# Shaping a nanobody against a Paracoccus DUF2849 protein

The target is a DUF2849 domain-containing protein from Paracoccus. Its site is a helical stretch of hydrophobic and charged side chains, together with a loop near the N-terminus.

Target sequence: MQNVFLPTPSRPGVVQAEDIVNGRRVWMTDDGWSSNPAMAVLHEDEAIAELALLRAMGQPDRIAAAQLVEARRGTNGPEPLTGRDMTPA

Starting nanobody: QVQLVESGGGLVQPGGSLRLSCAASGIDTRLAIMGWYRQAPGKQRELVARSFILGALSYADSVKGRFTISRDNDKSTVYLQMNSLKPEDTAVYYCNIMRPAPGSPGVDESWGQGTQVTVSS

Predicted complex (target, then binder):
Amino acid sequence: MQNVFLPTPSRPGVVQAEDIVNGRRVWMTDDGWSSNPAMAVLHEDEAIAELALLRAMGQPDRIAAAQLVEARRGTNGPEPLTGRDMTPA
Amino acid sequence: QVQLVESGGGLVQPGGSLRLSCAASGIDTRLAIMGWYRQAPGKQRELVARSFILGALSYADSVKGRFTISRDNDKSTVYLQMNSLKPEDTAVYYCNIMRPAPGSPGVDESWGQGTQVTVSS
């Protein structure tokens, strides 16, 4: 069983994937995908976020490797955390 | 089309155990979040436990360590094992299923009719 990050209000997240055509990282928006993570939907509800991930996994003709990743609310929109920004215990 | 039938409620003494079952029909439970809520008289309905599609589980603080949610997707059934029951667990317990809405980005949610759990000496 894979460990799946489920966003909460204290640890929000975004759906991240790879564009199948060009391999670039994209983030799920209200109406599709964007290479600008500030346009992503920021999830704070575990159930809504898991259902969004399932919708992403149902789009193999558009994206691959969909996953929920932690993000913080930035001044210009969501900011996904990178490995250097994460400090798990 | 989706139908949820709860069973397993009843009267039990404090410290006792009950196992609730919720049989679902008209839905592929492998693609659904399944959960239990409860509502005591005069109180709002509250989340008790959830079983997420990809395997995560969550519990209300008041039941952690005493209640266990599990599911059997082959039988389209979700369970709630309730141990060390207390009078404050007395409530109607409701089964809940959430799934992606067909043909839209929304959420489709279904509820059972509820089963009474009464914990009293």

However plausible they look, all structures and binding effects here are computed, not measured. Numbering runs sequentially along each chain rather than by an antibody scheme, and residues are the binder's unless marked as the target's. Each variant is made from, and compared with, the baseline: the best design so far.

## Variant 1

May I ask whether p.Ile53Val/p.Met98Arg/p.Val107Thr is bad news for binding?

Prediction: Yes, very bad news. In the baseline, Ile53 of CDR2 meets target Glu50, while Met98 and Val107 of CDR3 cover target Ala47, Ile48 and Leu51. The variant cannot be placed reliably. Added charge and polarity may suit that hydrophobic patch poorly, but no swap is isolated.

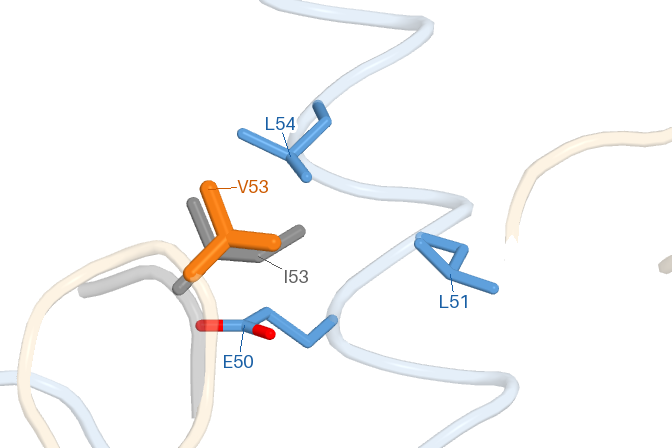
p.Ile53Val near target Glu50, Leu51 and Leu54, with the old side chain gray, the new one orange and target residues blue. Only one of the repeated predictions is pictured each time, with dashes for its possible hydrogen bonds; a bond that most other predictions lack is treated as absent in the text.

## Variant 2

Would p.Ile33Pro/p.Leu54His/p.Ser104Tyr disrupt binding?

Prediction: Yes, severely. Ile33 of CDR1 normally rests on target Ala47 and Leu51, Leu54 on target Val4, and Ser104 grazes target Arg55. No dependable complex emerges, perhaps because two hydrophobic contacts are disturbed together.

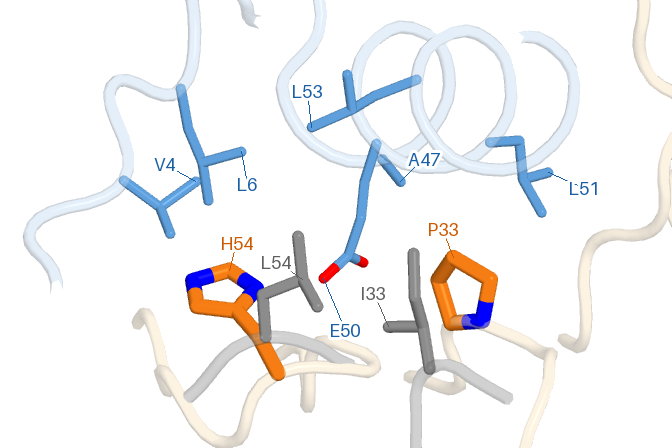
p.Leu54His and p.Ile33Pro near target Val4, Ala47, Glu50 and Leu51.

## Variant 3

Would p.Gly55Asn likely compromise the binder's hold?

Prediction: Yes, it likely would. Gly55 brushes target Met1, whereas asparagine finds no lasting partner, and Pro105 loses its backbone hydrogen bond to target Arg55. CDR2 may need glycine's flexibility here.

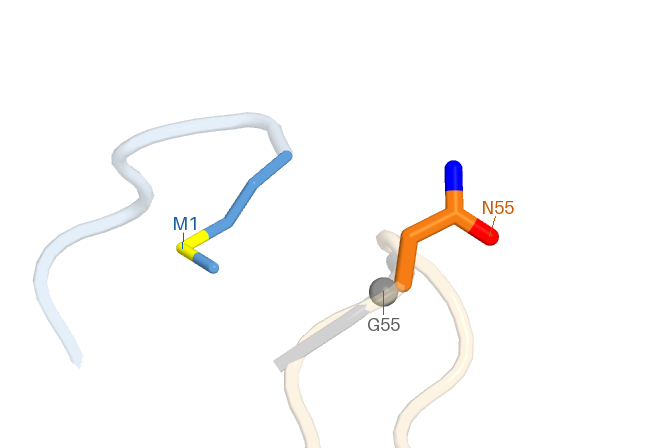
p.Gly55Asn near target Met1.

## Variant 4

Does p.Phe52Ala/p.Ser58His/p.Arg99Ser disrupt association with the target?

Prediction: Yes, drastically. The baseline's Phe52 lies against target Leu6, Glu46, Ala47 and Glu50, while Ser58 and Arg99 hardly reach the target. The variant has no convincing placement, and the missing ring is the likeliest cause.

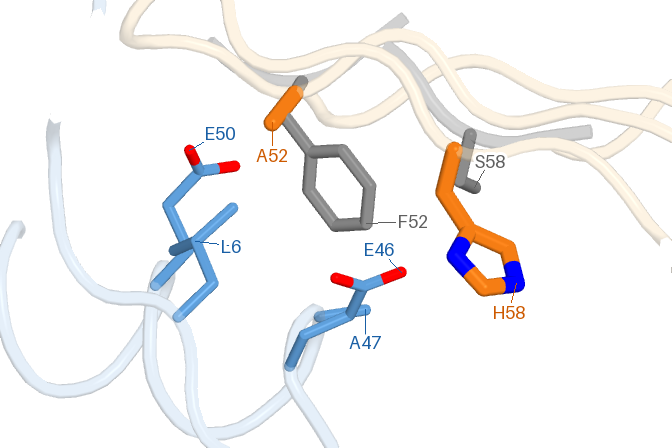
p.Phe52Ala and p.Ser58His near target Leu6, Glu46, Ala47 and Glu50.

## Variant 5

Is the p.Ala56Thr/p.Pro105Thr variant going to bind worse?

Prediction: No, better, and it becomes the baseline. Thr56 settles against target Leu6, which alanine only skims. Position 105 gives up its backbone hydrogen bond to target Arg55, but Ser104 gains one. Fuller packing may explain the improvement, though neither swap is tested alone.

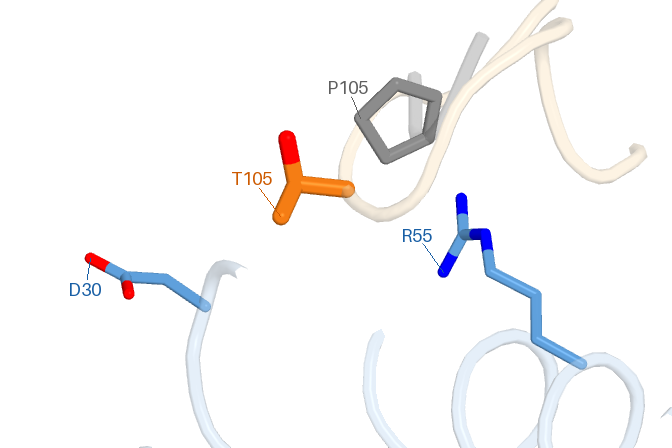
p.Pro105Thr near target Asp30 and Arg55.

## Variant 6

p.Leu31Gly/p.Thr56Ala/p.Ala101Ser: keep or toss, binding-wise?

Prediction: Toss; modelled binding worsens. Gly31 loses leucine's contact with target Leu54, Ala56 scarcely reaches target Leu6, and position 101 stays peripheral. Pro100 also slips off target Leu54 and Arg55. Extra CDR2 packing on the helix apparently fails to compensate.

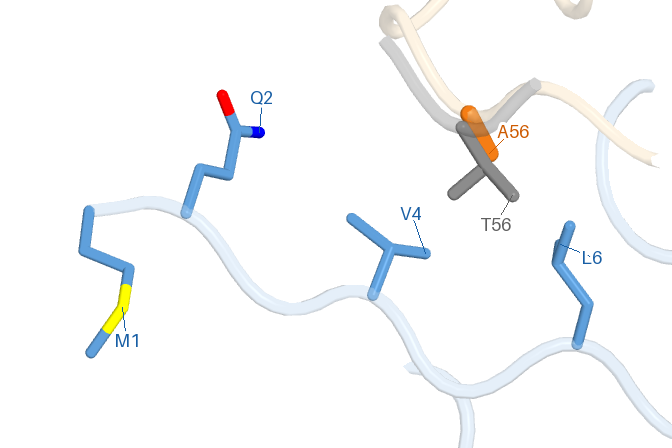
p.Thr56Ala near target Val4 and Leu6.

## Variant 7

Might I ask whether p.Arg50Thr/p.Thr56Glu/p.Ser104Ala is bad news for binding?

Prediction: Yes, it is. Position 50 loses a faint contact with target Ala47, but Glu56 still meets target Leu6, and Ala104 keeps the backbone bond to target Arg55. That arginine gains a bond from Gly103 and loses Pro100's packing. These mixed changes identify no clear cause.

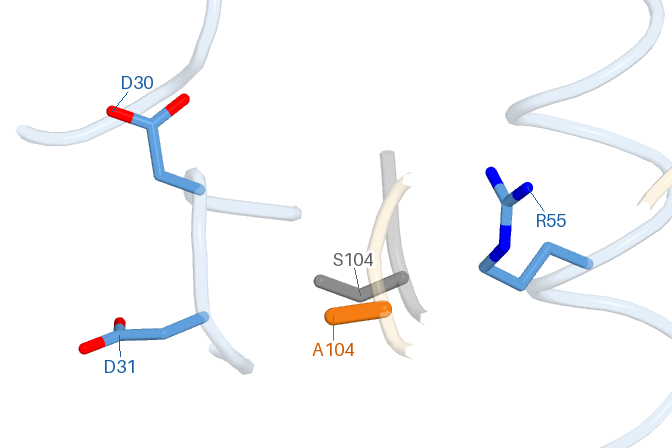
p.Ser104Ala near target Asp30, Asp31 and Arg55.

## Variant 8

Would p.Ile53Thr/p.Gly55Leu/p.Leu57Ser disrupt binding?

Prediction: Yes, badly. Thr53 actually adds a hydrogen bond to target Glu50 and reaches target Leu54, which Leu31 leaves. Positions 55 and 57 make no stable contact before or after. The contacts hardly explain so large a drop; replacing glycine may strain the loop.

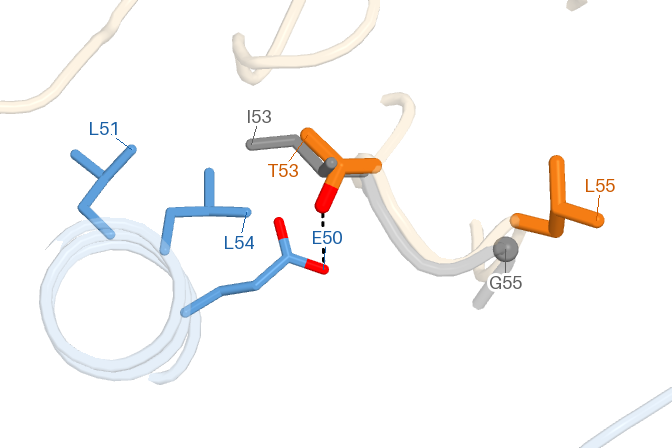
p.Ile53Thr and p.Gly55Leu near target Glu50, Leu51 and Leu54.

## Variant 9

Would p.Gly55Asn/p.Thr56Asn/p.Leu57Gln likely compromise the hold?

Prediction: Yes, the hold probably loosens. Asn56 keeps target Leu6, adds target Asn3 and hydrogen-bonds to the backbone of target Val4. Asn55 only grazes the target, Gln57 stays clear, and Pro100 comes off target Arg55. Losing Gly55 may again outweigh new contacts.

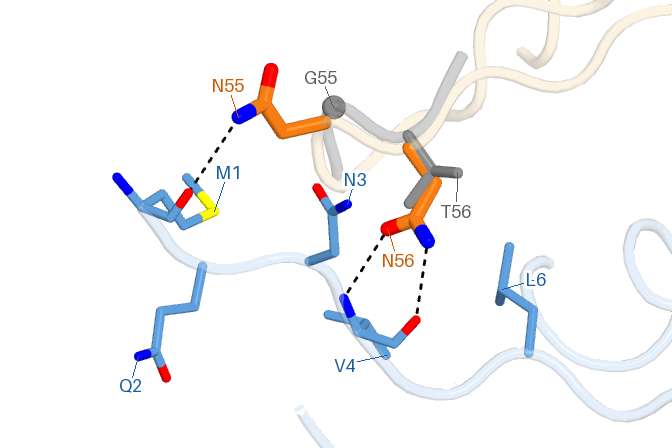
p.Thr56Asn and p.Gly55Asn near target Met1, Asn3, Val4 and Leu6.

## Variant 10

Does p.Phe52Lys/p.Leu54Asn/p.Ala101Ser disrupt association?

Prediction: Yes, greatly. Phe52 and Leu54 ordinarily cover target Leu6 and Val4 respectively, while Ala101 is marginal. No trustworthy arrangement remains, plausibly because polar side chains cover these greasy residues poorly.

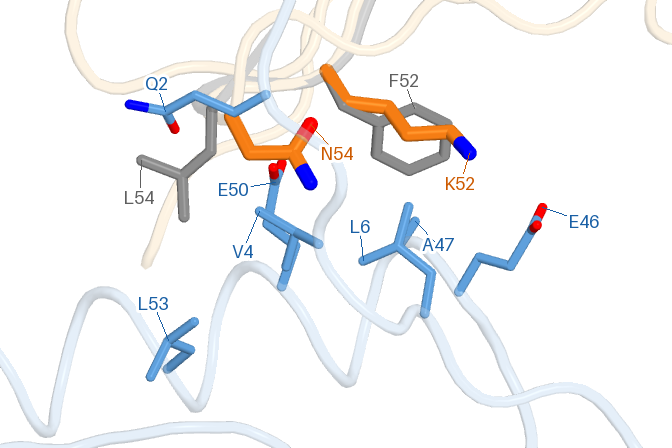
p.Phe52Lys and p.Leu54Asn, laid onto the baseline's pose, near target Val4, Leu6, Ala47 and Glu50.

## Variant 11

Is the p.Arg50Tyr/p.Pro100Asp variant going to bind worse?

Prediction: Yes, worse. Asp100 forms a salt bridge with target Arg55 but abandons proline's contacts with target Leu51 and Leu54. Ser104 and Gly106 lose their backbone bonds to that arginine, and Tyr50 finds no steady partner. The charge pair seems a poor trade.

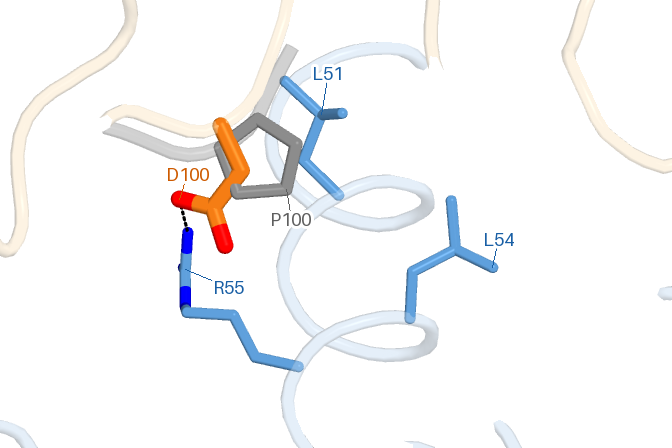
p.Pro100Asp near target Leu51, Leu54 and Arg55.

## Variant 12

p.Phe52Lys: keep or toss?

Prediction: Toss; computed binding worsens sharply. This swap alone leaves the binder without a reliable placement. A flexible, charged chain presumably cannot replace the ring between target Leu6 and Ala47, even with target Glu46 and Glu50 nearby.

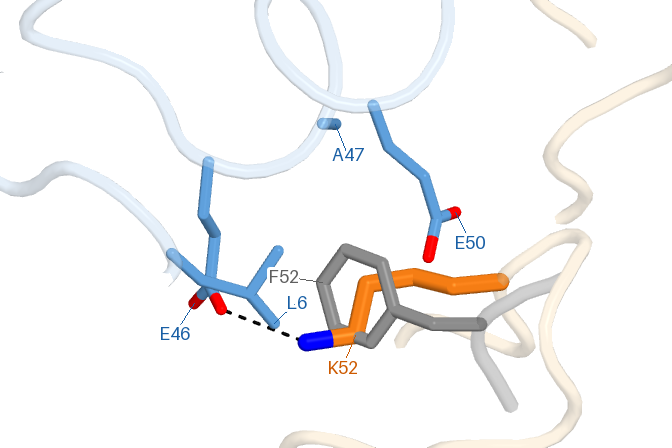
p.Phe52Lys near target Leu6, Glu46, Ala47 and Glu50.

## Variant 13

If you don't mind my asking, is p.Thr56Val bad news for binding?

Prediction: Yes, bad news. Both side chains lie against target Leu6, so the contacts do not explain it. Their shapes are similar, which suggests that threonine's hydroxyl matters.

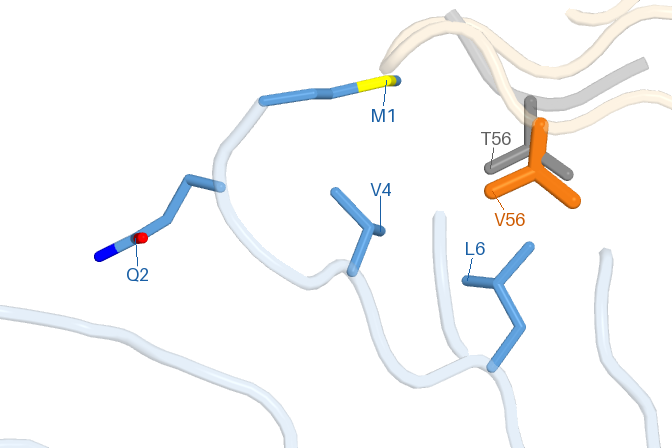
p.Thr56Val near target Val4 and Leu6.

## Variant 14

Would p.Pro100Leu disrupt binding?

Prediction: No, it is expected to enhance binding, and it joins the baseline. Leu100 covers target Leu51, Leu54 and Arg55 as proline does, and Thr105 now leans on that arginine. The longer hydrophobic side chain probably fits the target's leucines more snugly.

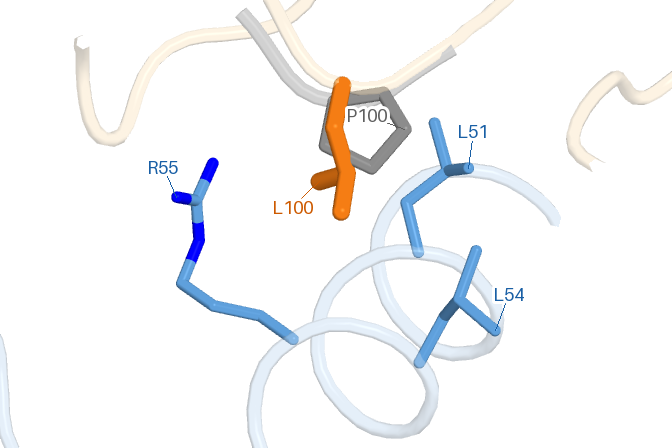
p.Pro100Leu near target Leu51, Leu54 and Arg55.

## Variant 15

Would p.Phe52Asp likely compromise the hold?

Prediction: Yes, and probably severely. With the ring gone, no credible complex forms. Target Glu46 and Glu50 may repel aspartate, but lysine also fares badly, so lost hydrophobic bulk is the likelier shared cause.

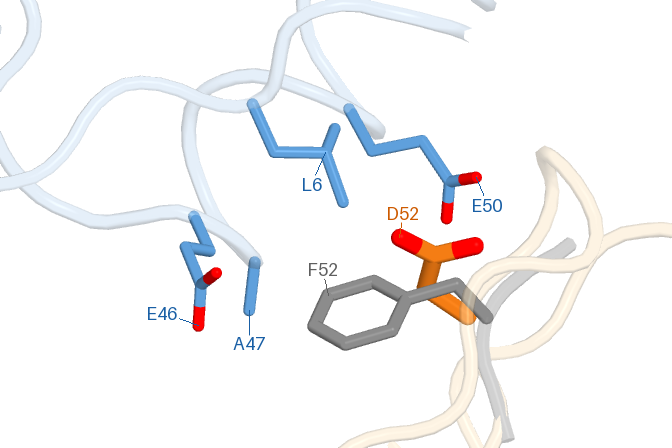
p.Phe52Asp, laid onto the baseline's pose, near target Leu6, Glu46, Ala47 and Glu50.

## Variant 16

Does p.Leu54Phe/p.Arg99Phe/p.Thr105Pro disrupt association?

Prediction: No, modelled association is promoted, and all three swaps enter the baseline. Phe54 retains the contact with target Val4 and the backbone bond to target Glu50, and adds packing against target Glu50, Leu53 and Met57. Position 99 still only skims target Leu51. The restored Pro105 keeps the backbone bond to target Arg55 without threonine's packing. Phe54's wider reach is a plausible, but not isolated, cause.

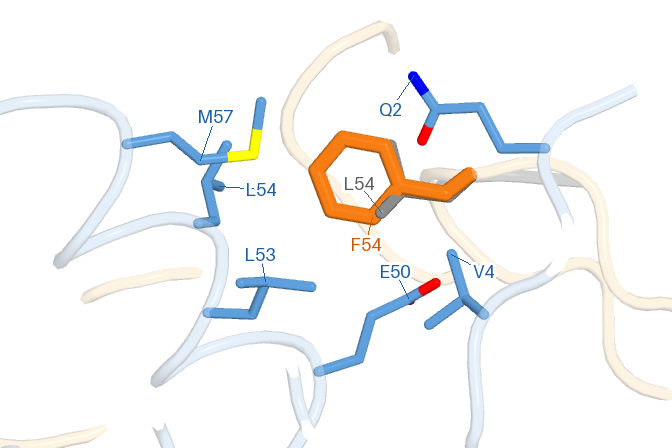
p.Leu54Phe near target Val4, Glu50, Leu53 and Met57.

## Variant 17

Is the p.Pro105Gln variant going to bind worse?

Prediction: No, about equally, so the baseline keeps proline. Gln105 preserves the backbone bond to target Arg55 and adds a side-chain hydrogen bond, which may merely replace bonds to water.

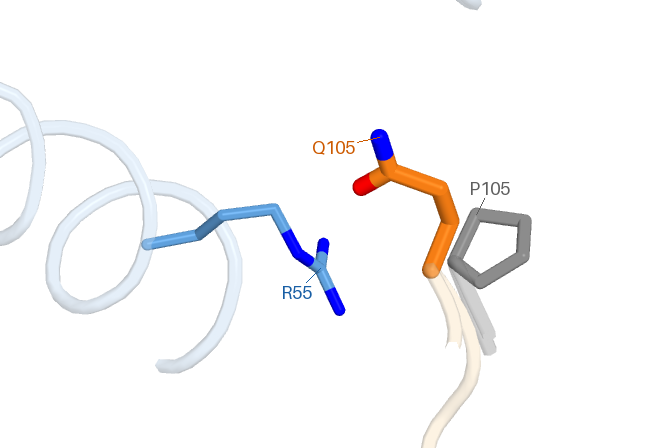
p.Pro105Gln near target Arg55.

## What this target wants

The best design is variant 16, carrying p.Leu54Phe/p.Ala56Thr/p.Arg99Phe/p.Pro100Leu relative to the start. It is predicted to bind far better than the starting nanobody, with a confidently modelled interface.

Final sequence: QVQLVESGGGLVQPGGSLRLSCAASGIDTRLAIMGWYRQAPGKQRELVARSFIFGTLSYADSVKGRFTISRDNDKSTVYLQMNSLKPEDTAVYYCNIMFLAPGSPGVDESWGQGTQVTVSS

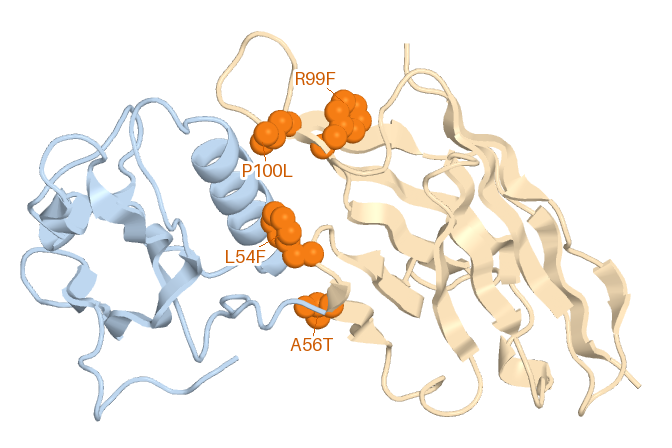
The final complex, with the target pale blue, the binder pale orange and side chains that differ from the start as orange spheres.

The predictions favor broad hydrophobic cover of the target's helix and neighboring loop. In CDR2, that means an aromatic Phe52, probably another ring at 54, glycine at 55 and threonine at 56. In CDR3, it means leucine at 100. Leu31, Ile33, Ile53, Met98 and Val107 complete the nonpolar surface, although none is tested alone. The hydrogen bonds come from the binder's backbone, at 53 and 54 to target Glu50 and at 105 and 106 to target Arg55, and position 105 accepts either proline or glutamine.

The predictions argue against putting a charge at 52, replacing Gly55, or giving up hydrophobic packing for an extra hydrogen bond or salt bridge.